A phenylalanine in a loop is the landmark of this site on the target, a COG4315 family predicted lipoprotein. Other loops and a stretch of helix complete the surface, which faces a 73-residue minibinder with three helices.

Target sequence: MATSKLGKVIVDAKGMTVYYFTPDTAGSGKSACSGKCLTAWPAVVPSATVPTATGVSAKLGAITRDDGTKQATVDGRPVYTFAFDKAPGDVTGQGDKGVWWVISPDGAQIGG

Starting binder: SNEEEARMDRLIENLMKQLIALRKEPKSKEAKALFEELKKMVRNDDYTAKQKVEAHAEIKRKLAKLRELIRNQ

In silico complex, binder last:
């Protein structure tokens, strides 16, 4: 995890902020974000290395998307980065359209 | 038509990709404001079919203006 204006948040391997998408159903094995949605909100690629695994108590996993590619999950929910976040520490996707929210190290959605 | 609307969606998505790919940051107040406006325009999911045609033209024009402002800073 990393510290942001919103507190400690889960980040990807490059330190970029990771988000939930509220239309996704935890544990469904499916992502509701495809096409243009993925262009703005790239799926996080699963990694054996978690950049903030220390202090992260949420359950990390993966799904296989309909096109065969893999996407990381946090507590069974698919996770994404935001294409307009340009640097580690950016949280500019927070609250976007009321359905995009950053994640605390324990897997809790922050906001919404 | 549904085919024209799908084409407009793809064209706007390509403009969003171009905006995401900008390597130089806007520095002037005008360039920063235009960048923020463009982010809102490319991410808007509420366009009607007619509005998509108009939005595509406007996003294209404003992106060209943003590139010029960035080139001149």
């Amino acid at each position: 995890m990393a510290t942001s204006k919103l507190g400690k948040v889960i980040v990807d391997a490059k330190g970029m902020t990771v988000y939930y998408f509220t239309p996704d159903t935890a544990g469904s094995g499916k992502s509701a974000c495809s096409g243009k949605c993925l262009t703005a909100w790239p799926a996080v690629v699963p990694s054996a290395t978690v950049p903030t695994a220390t202090g992260v108590s949420a359950k990390l996993g993966a799904i296989t998307r309909d096109d065969g590619t893999k996407q990381a999950t946090v507590d069974g929910r698919p996770v994404y980065t935001f294409a307009f976040d340009k640097a580690p520490g950016d949280v500019t996707g927070q609250g976007d359209k009321g359905v995009w929210w950053v994640i605390s190290p324990d897997g809790a959605q922050i906001g919404g | 038509s549904n085919e024209e609307e799908a084409r407009m969606d793809r064209l706007i998505e390509n403009l969003m990709k171009q905006l995401i790919a900008l390597r130089k940051e806007p520095k002037s107040k005008e360039a920063k404001a235009l960048f923020e406006e463009l982010k809102k325009m490319v991410r808007n999911d509420d366009y009607t079919a007619k509005q998509k045609v108009e939005a595509h033209a406007e996003i294209k024009r404003k992106l060209a203006k943003l590139r010029e402002l960035i080139r001149n800073q």

Every structure and binding outcome here is computed from models of the complex, and none is measured.

At the start, the binder's first two helices gather around that phenylalanine, the target's Phe84. The first also lies against the target's helical Lys36 and Thr39, while the end of the second and the loop after it reach the target's Asp96 and Lys97. Each variant is one change to the template, the best design so far, and is judged against it.

## Position 62

The binder's Lys62, in the third helix, makes no steady contact with the target. Should we expect Lys62→Leu to boost binding?

No, the prediction is for about the same binding. Leucine makes no steady contact either, so trading charge for a hydrophobic group here probably offers the target nothing. The template stays.

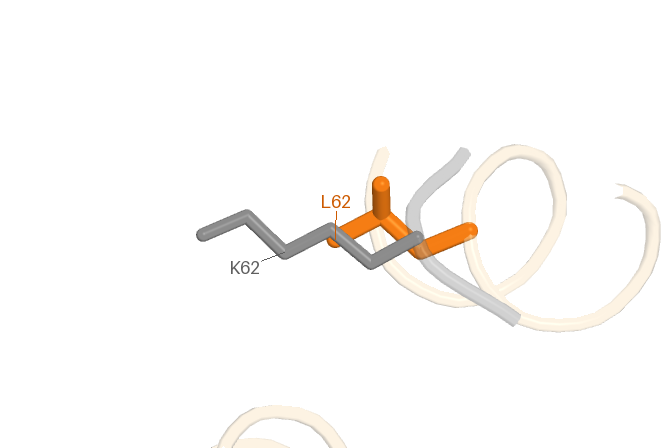
Lys62→Leu, with the old side chain gray and the new one orange; target residues are blue in these close-ups, but none is near enough here. Only one of the repeated predictions is pictured each time, with dashes for its possible hydrogen bonds; the text counts only contacts that most of the models share.

## Position 43

Arg43, in the binder's second helix, packs against the target's Phe82 and Phe84, forms a salt bridge with Asp96 and makes a backbone hydrogen bond to Lys97. What would you expect from Arg43→Met?

Expect stronger binding, probably. Methionine gives up the salt bridge, but keeps both phenylalanines and the backbone bond and adds the target's Trp41. A flexible, nonpolar chain seems to suit these three aromatic rings better than a charged one. This variant becomes the template.

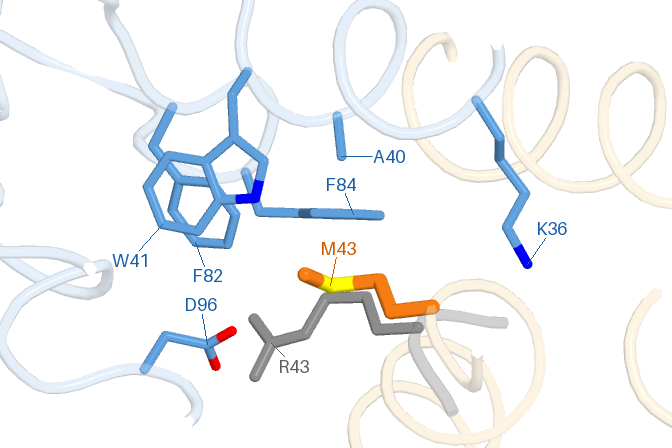
Arg43→Met among the target's Trp41, Phe82, Phe84 and Asp96.

## Position 51

The binder's Gln51 sits in the third helix, with no steady hold on the target. Does binding rise after Gln51→Glu?

No, predicted binding stays about flat. Glutamate is nearly the same shape, and its new charge finds no partner on the target. We keep glutamine.

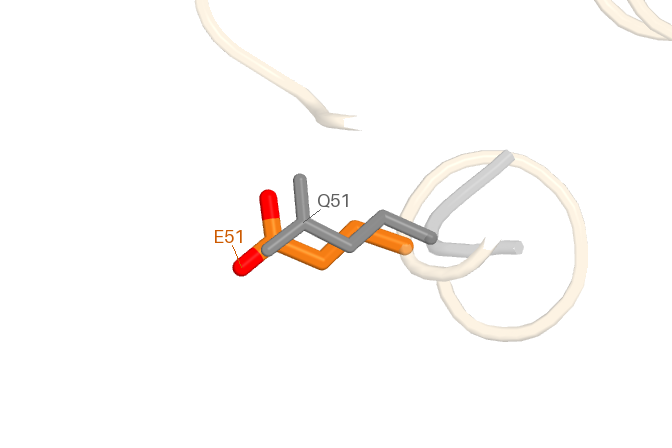
Gln51→Glu, with no target residue close enough to draw.

## Position 48

Thr48, in the loop before the binder's third helix, has no lasting target contact. Does Thr48→Ser make a better binder, a worse one or an equivalent one?

Roughly equivalent, by prediction. Serine also stays clear of the target. Elsewhere the binder's Phe35 picks up a contact with the target's Lys86, with no evident benefit, and the template stands.

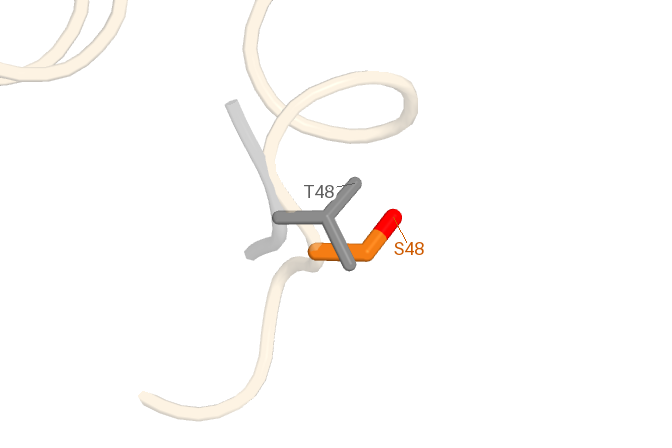
Thr48→Ser, with no target residue nearby to show.

## Position 42

Val42, in the binder's second helix, makes a backbone hydrogen bond to the target's Lys36. How might Val42→Glu affect recognition of the target?

Recognition is predicted to suffer. The backbone bond survives, but glutamate forms no salt bridge with that lysine. The contacts leave the decline unexplained, though a longer side chain may fit less well here. Valine stays.

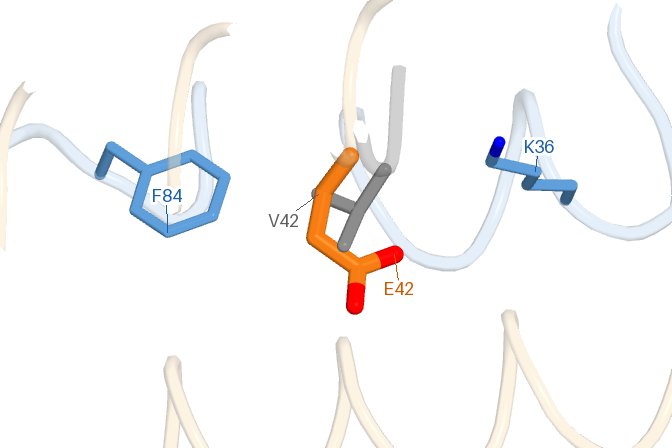
Val42→Glu beside the target's Lys36 and Phe84.

## Position 60

The binder's Lys60 belongs to the third helix and has no steady target contact. Should we expect a boost from Lys60→Ser?

Yes, a boost is predicted. Serine makes no steady contact itself, but new ones appear elsewhere: the binder's Arg23 hydrogen-bonds to the backbone of the target's Ala83, and both Arg23 and the binder's Lys24 pack against the target's Lys86. The effect is presumably indirect, perhaps a small shift in how the helices settle. The template now carries Met43 and Ser60.

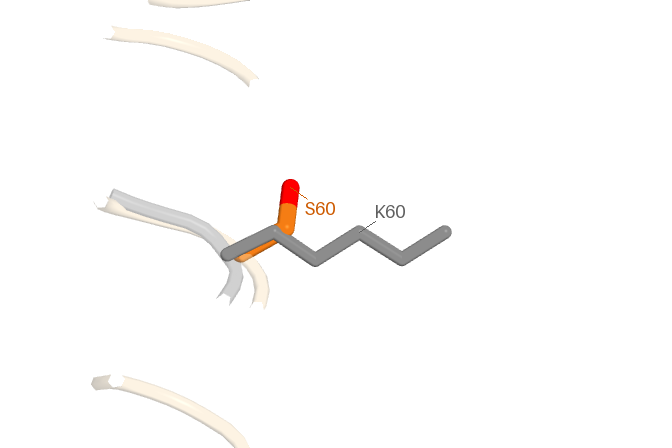
Lys60→Ser, with no target residue within drawing range.

## Position 42 again

The template still has Val42, with its backbone bond to the target's Lys36. What would you expect from Val42→Leu?

Expect weaker binding, likely. The backbone bond again persists, but the binder's Arg23 and Lys24 lose their hold on the target's Ala83 and Lys86. Since charged and nonpolar replacements both fall short, valine's compact shape may be what matters, and we retain it.

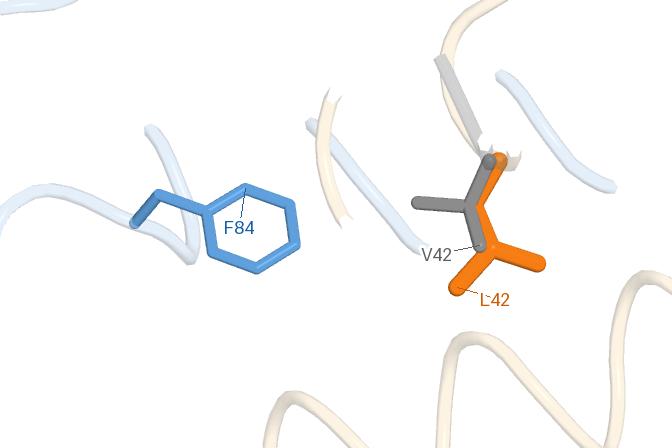
Val42→Leu near the target's Phe84.

## Position 17

Lys17, in the binder's first helix, rests against the target's Thr39. Does binding rise with Lys17→Gln?

No, it stays about level in the model. Glutamine rests on the same threonine, which suggests that this contact needs some length of side chain but no positive charge. The template is unchanged.

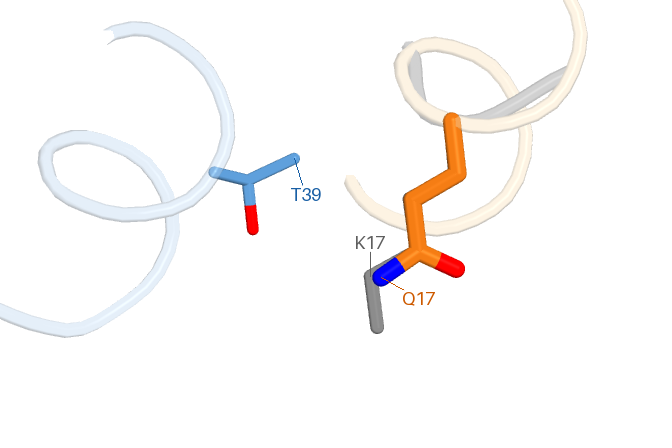
Lys17→Gln next to the target's Thr39.

## Position 13

Glu13, in the binder's first helix, packs against the target's Lys36 and Thr39 and hydrogen-bonds to the threonine. Is Glu13→Asp better, worse or equivalent?

The two are predicted to be about equivalent. Aspartate keeps the hydrogen bond and the Lys36 contact, but no longer packs against Thr39, and the binder's Met43 loses a contact it has in the template with the target's Ala40. A shorter acid apparently does the essential job. Glutamate remains.

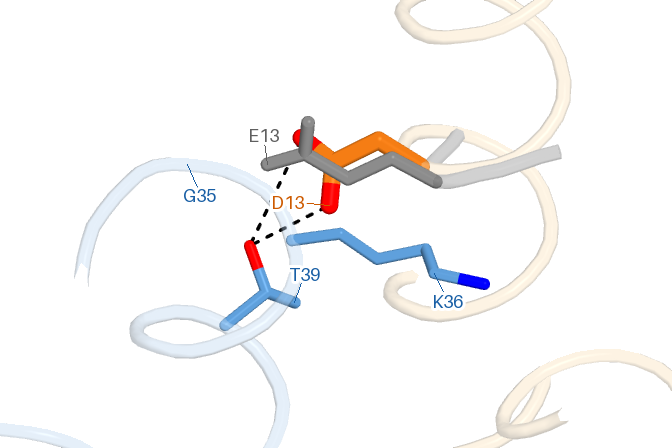
Glu13→Asp beside the target's Gly35, Lys36 and Thr39.

## Position 23

The binder's Arg23, late in the first helix, hydrogen-bonds to the backbone of the target's Ala83 and leans on Lys86. What does Arg23→Tyr do to recognition?

Predicted recognition suffers. Tyrosine still touches Lys86, but the hydrogen bond goes, as does the contact between the binder's Lys24 and Lys86. A rigid ring probably cannot present a donor to the backbone as arginine's long, flexible chain does. Arginine stays.

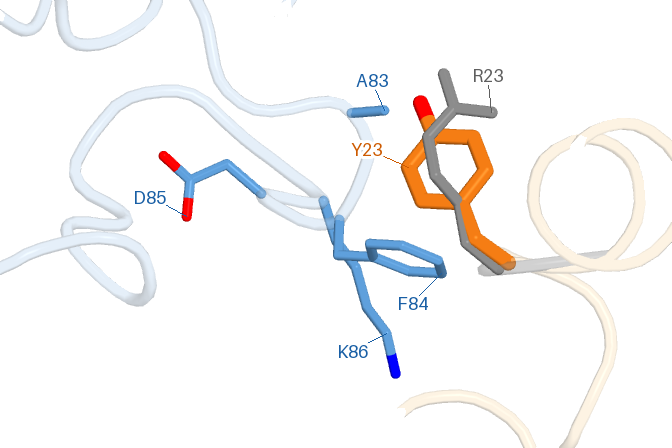
Arg23→Tyr along the target's loop from Ala83 to Lys86.

## Position 24

Lys24, in the loop after the binder's first helix, packs against the target's Lys86. Should we expect Lys24→Arg to boost binding?

No, the model points to a decline. Arginine finds no steady contact, the binder's Arg23 lets go of Ala83 and Lys86, and its Met43 parts from the target's Ala40. The charge is the same, so the bulkier tip may be what fits poorly. We keep lysine.

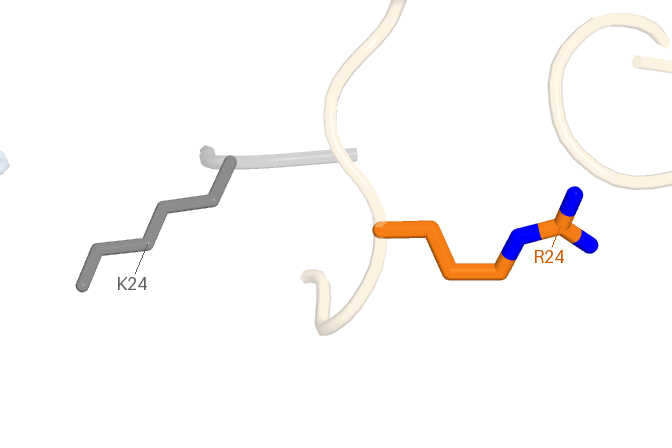
Lys24→Arg, with the old binder laid onto the new pose and no target residue close enough to draw.

## Position 19

Leu19, in the binder's first helix, lies against the target's Phe84. What would you expect from Leu19→Asn?

Expect far weaker binding: the prediction no longer places the binder on the target with any confidence, so there are no new contacts to read. A small polar amide is probably a poor substitute for leucine against an aromatic ring, and it may also unsettle the helix. Leucine stays.

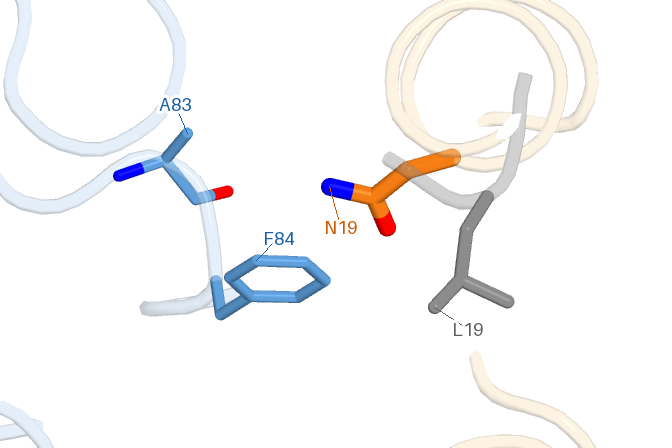
Leu19→Asn near the target's Ala83 and Phe84, with the variant laid onto the template's pose.

## Position 39

The binder's Lys39, in the second helix, packs against the target's Phe82 and Phe84. Does binding rise after Lys39→Val?

No, predicted binding falls sharply. Valine touches only Phe84, and the binder's Arg23 and Lys24 lose their contacts. New packing of the binder's Phe35 against Lys86 and Val42 against Phe84 does not compensate. Lysine's long hydrocarbon stem likely spans the two rings in a way that short, branched valine cannot. The template holds.

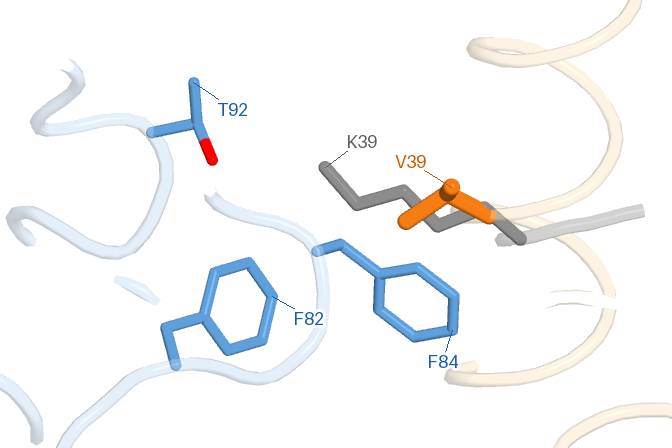
Lys39→Val facing the target's Phe82, Phe84 and Thr92.

## Position 13 again

The binder's Glu13 still touches the target's Lys36 and Thr39, hydrogen-bonding to the latter. Is Glu13→Tyr better, worse or equivalent?

Far worse, by prediction. Tyrosine keeps both interactions with Thr39 but leaves Lys36. The binder's Met16 also loses the target's Ala40, and its Arg23 loses Ala83 and Lys86. Since aspartate is tolerated, the likely need is a modestly sized acid near the positive lysine, where a bulky neutral ring may displace the helix. Glutamate stays.

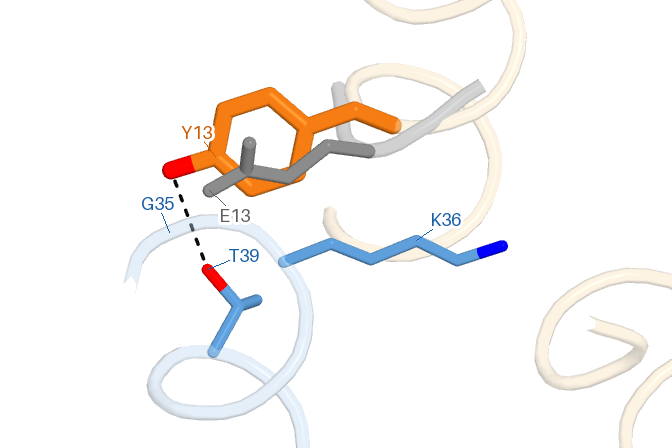
Glu13→Tyr beside the target's Gly35, Lys36 and Thr39.

## Position 35

Phe35, in the binder's second helix, touches the target's Phe84. How would Phe35→Trp affect recognition?

Recognition is expected to suffer. Tryptophan still meets Phe84, and the binder's Ile20 gains a backbone hydrogen bond to the target's Lys86, but the binder's Arg23 and Lys24 disengage. The larger ring may nudge that end of the binder out of position. We keep phenylalanine.

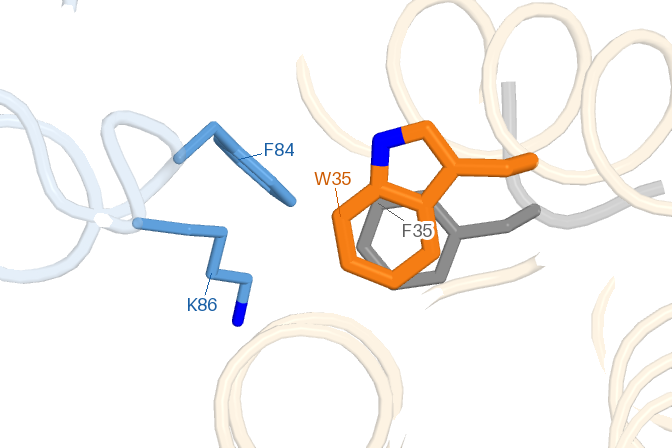
Phe35→Trp near the target's Phe84 and Lys86.

## Position 58

The binder's Glu58, in the third helix, makes no steady target contact. Should we expect Glu58→Lys to boost binding?

No, a decline is predicted. Lysine makes no steady contact either, and the only loss is between the binder's Met43 and the target's Ala40. That contact also vanishes harmlessly with Glu13→Asp, so it hardly explains the result. The template is retained.

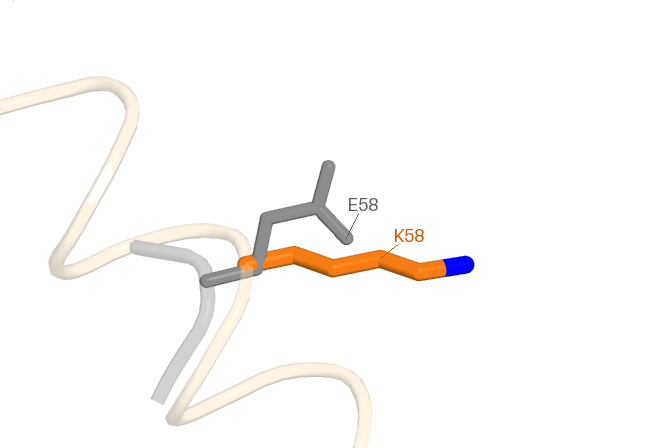
Glu58→Lys, with no target residue near enough to appear.

## Position 16

Met16, in the binder's first helix, packs against the target's Lys36, Thr39, Ala40 and Phe84. What would you expect from Met16→Leu?

Expect roughly unchanged binding. Leucine reaches all four residues, although the binder's Met43 slips off Ala40. Either medium-sized hydrophobic chain seems able to fill this space, and the template keeps methionine.

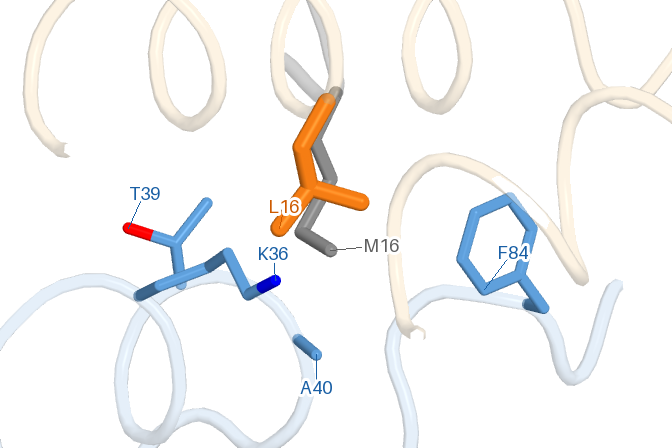
Met16→Leu among the target's Lys36, Thr39, Ala40 and Phe84.

## What this target wants

The best design carries Arg43→Met and Lys60→Ser. It is predicted to bind far better than the starting design, with a confidently modelled interface.

Final binder: SNEEEARMDRLIENLMKQLIALRKEPKSKEAKALFEELKKMVMNDDYTAKQKVEAHAEISRKLAKLRELIRNQ

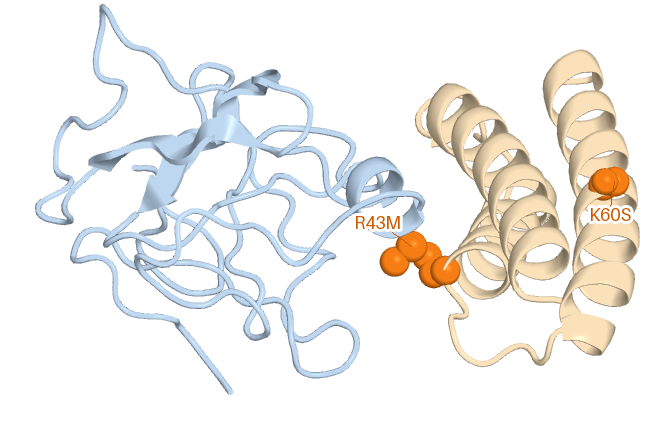
The whole final complex, with the target pale blue, the binder pale orange and the side chains that differ from the start as orange spheres.

The predictions favor a close, largely nonpolar fit around the target's Phe84, supplied by the binder's Met16, Leu19, Ile20, Phe35, Lys39 and Met43. They prefer leucine at 19, phenylalanine at 35, a long stem at 39 and methionine at 43, where aromatic packing seems worth more than a salt bridge. Leucine also serves at 16.

Around this core, they favor an acid at binder position 13 by the target's Lys36 and Thr39, lysine or glutamine at 17, and compact valine at 42. The binder's Arg23 and Lys24 hold the target's loop at Ala83 and Lys86, a grip that loosens in many of the poorer variants. The binder's Asn44 makes a backbone hydrogen bond to the target's Lys36, and its Asp45 forms salt bridges with Lys36 and Lys97, though neither position is varied.

The predictions argue against a small polar residue at binder position 19, a short one at 39, and bulkier ones at 13, 23, 24, 35 and 42. Even away from the interface, they favor serine at 60 and disfavor lysine at 58, so a position without target contacts should not be assumed neutral.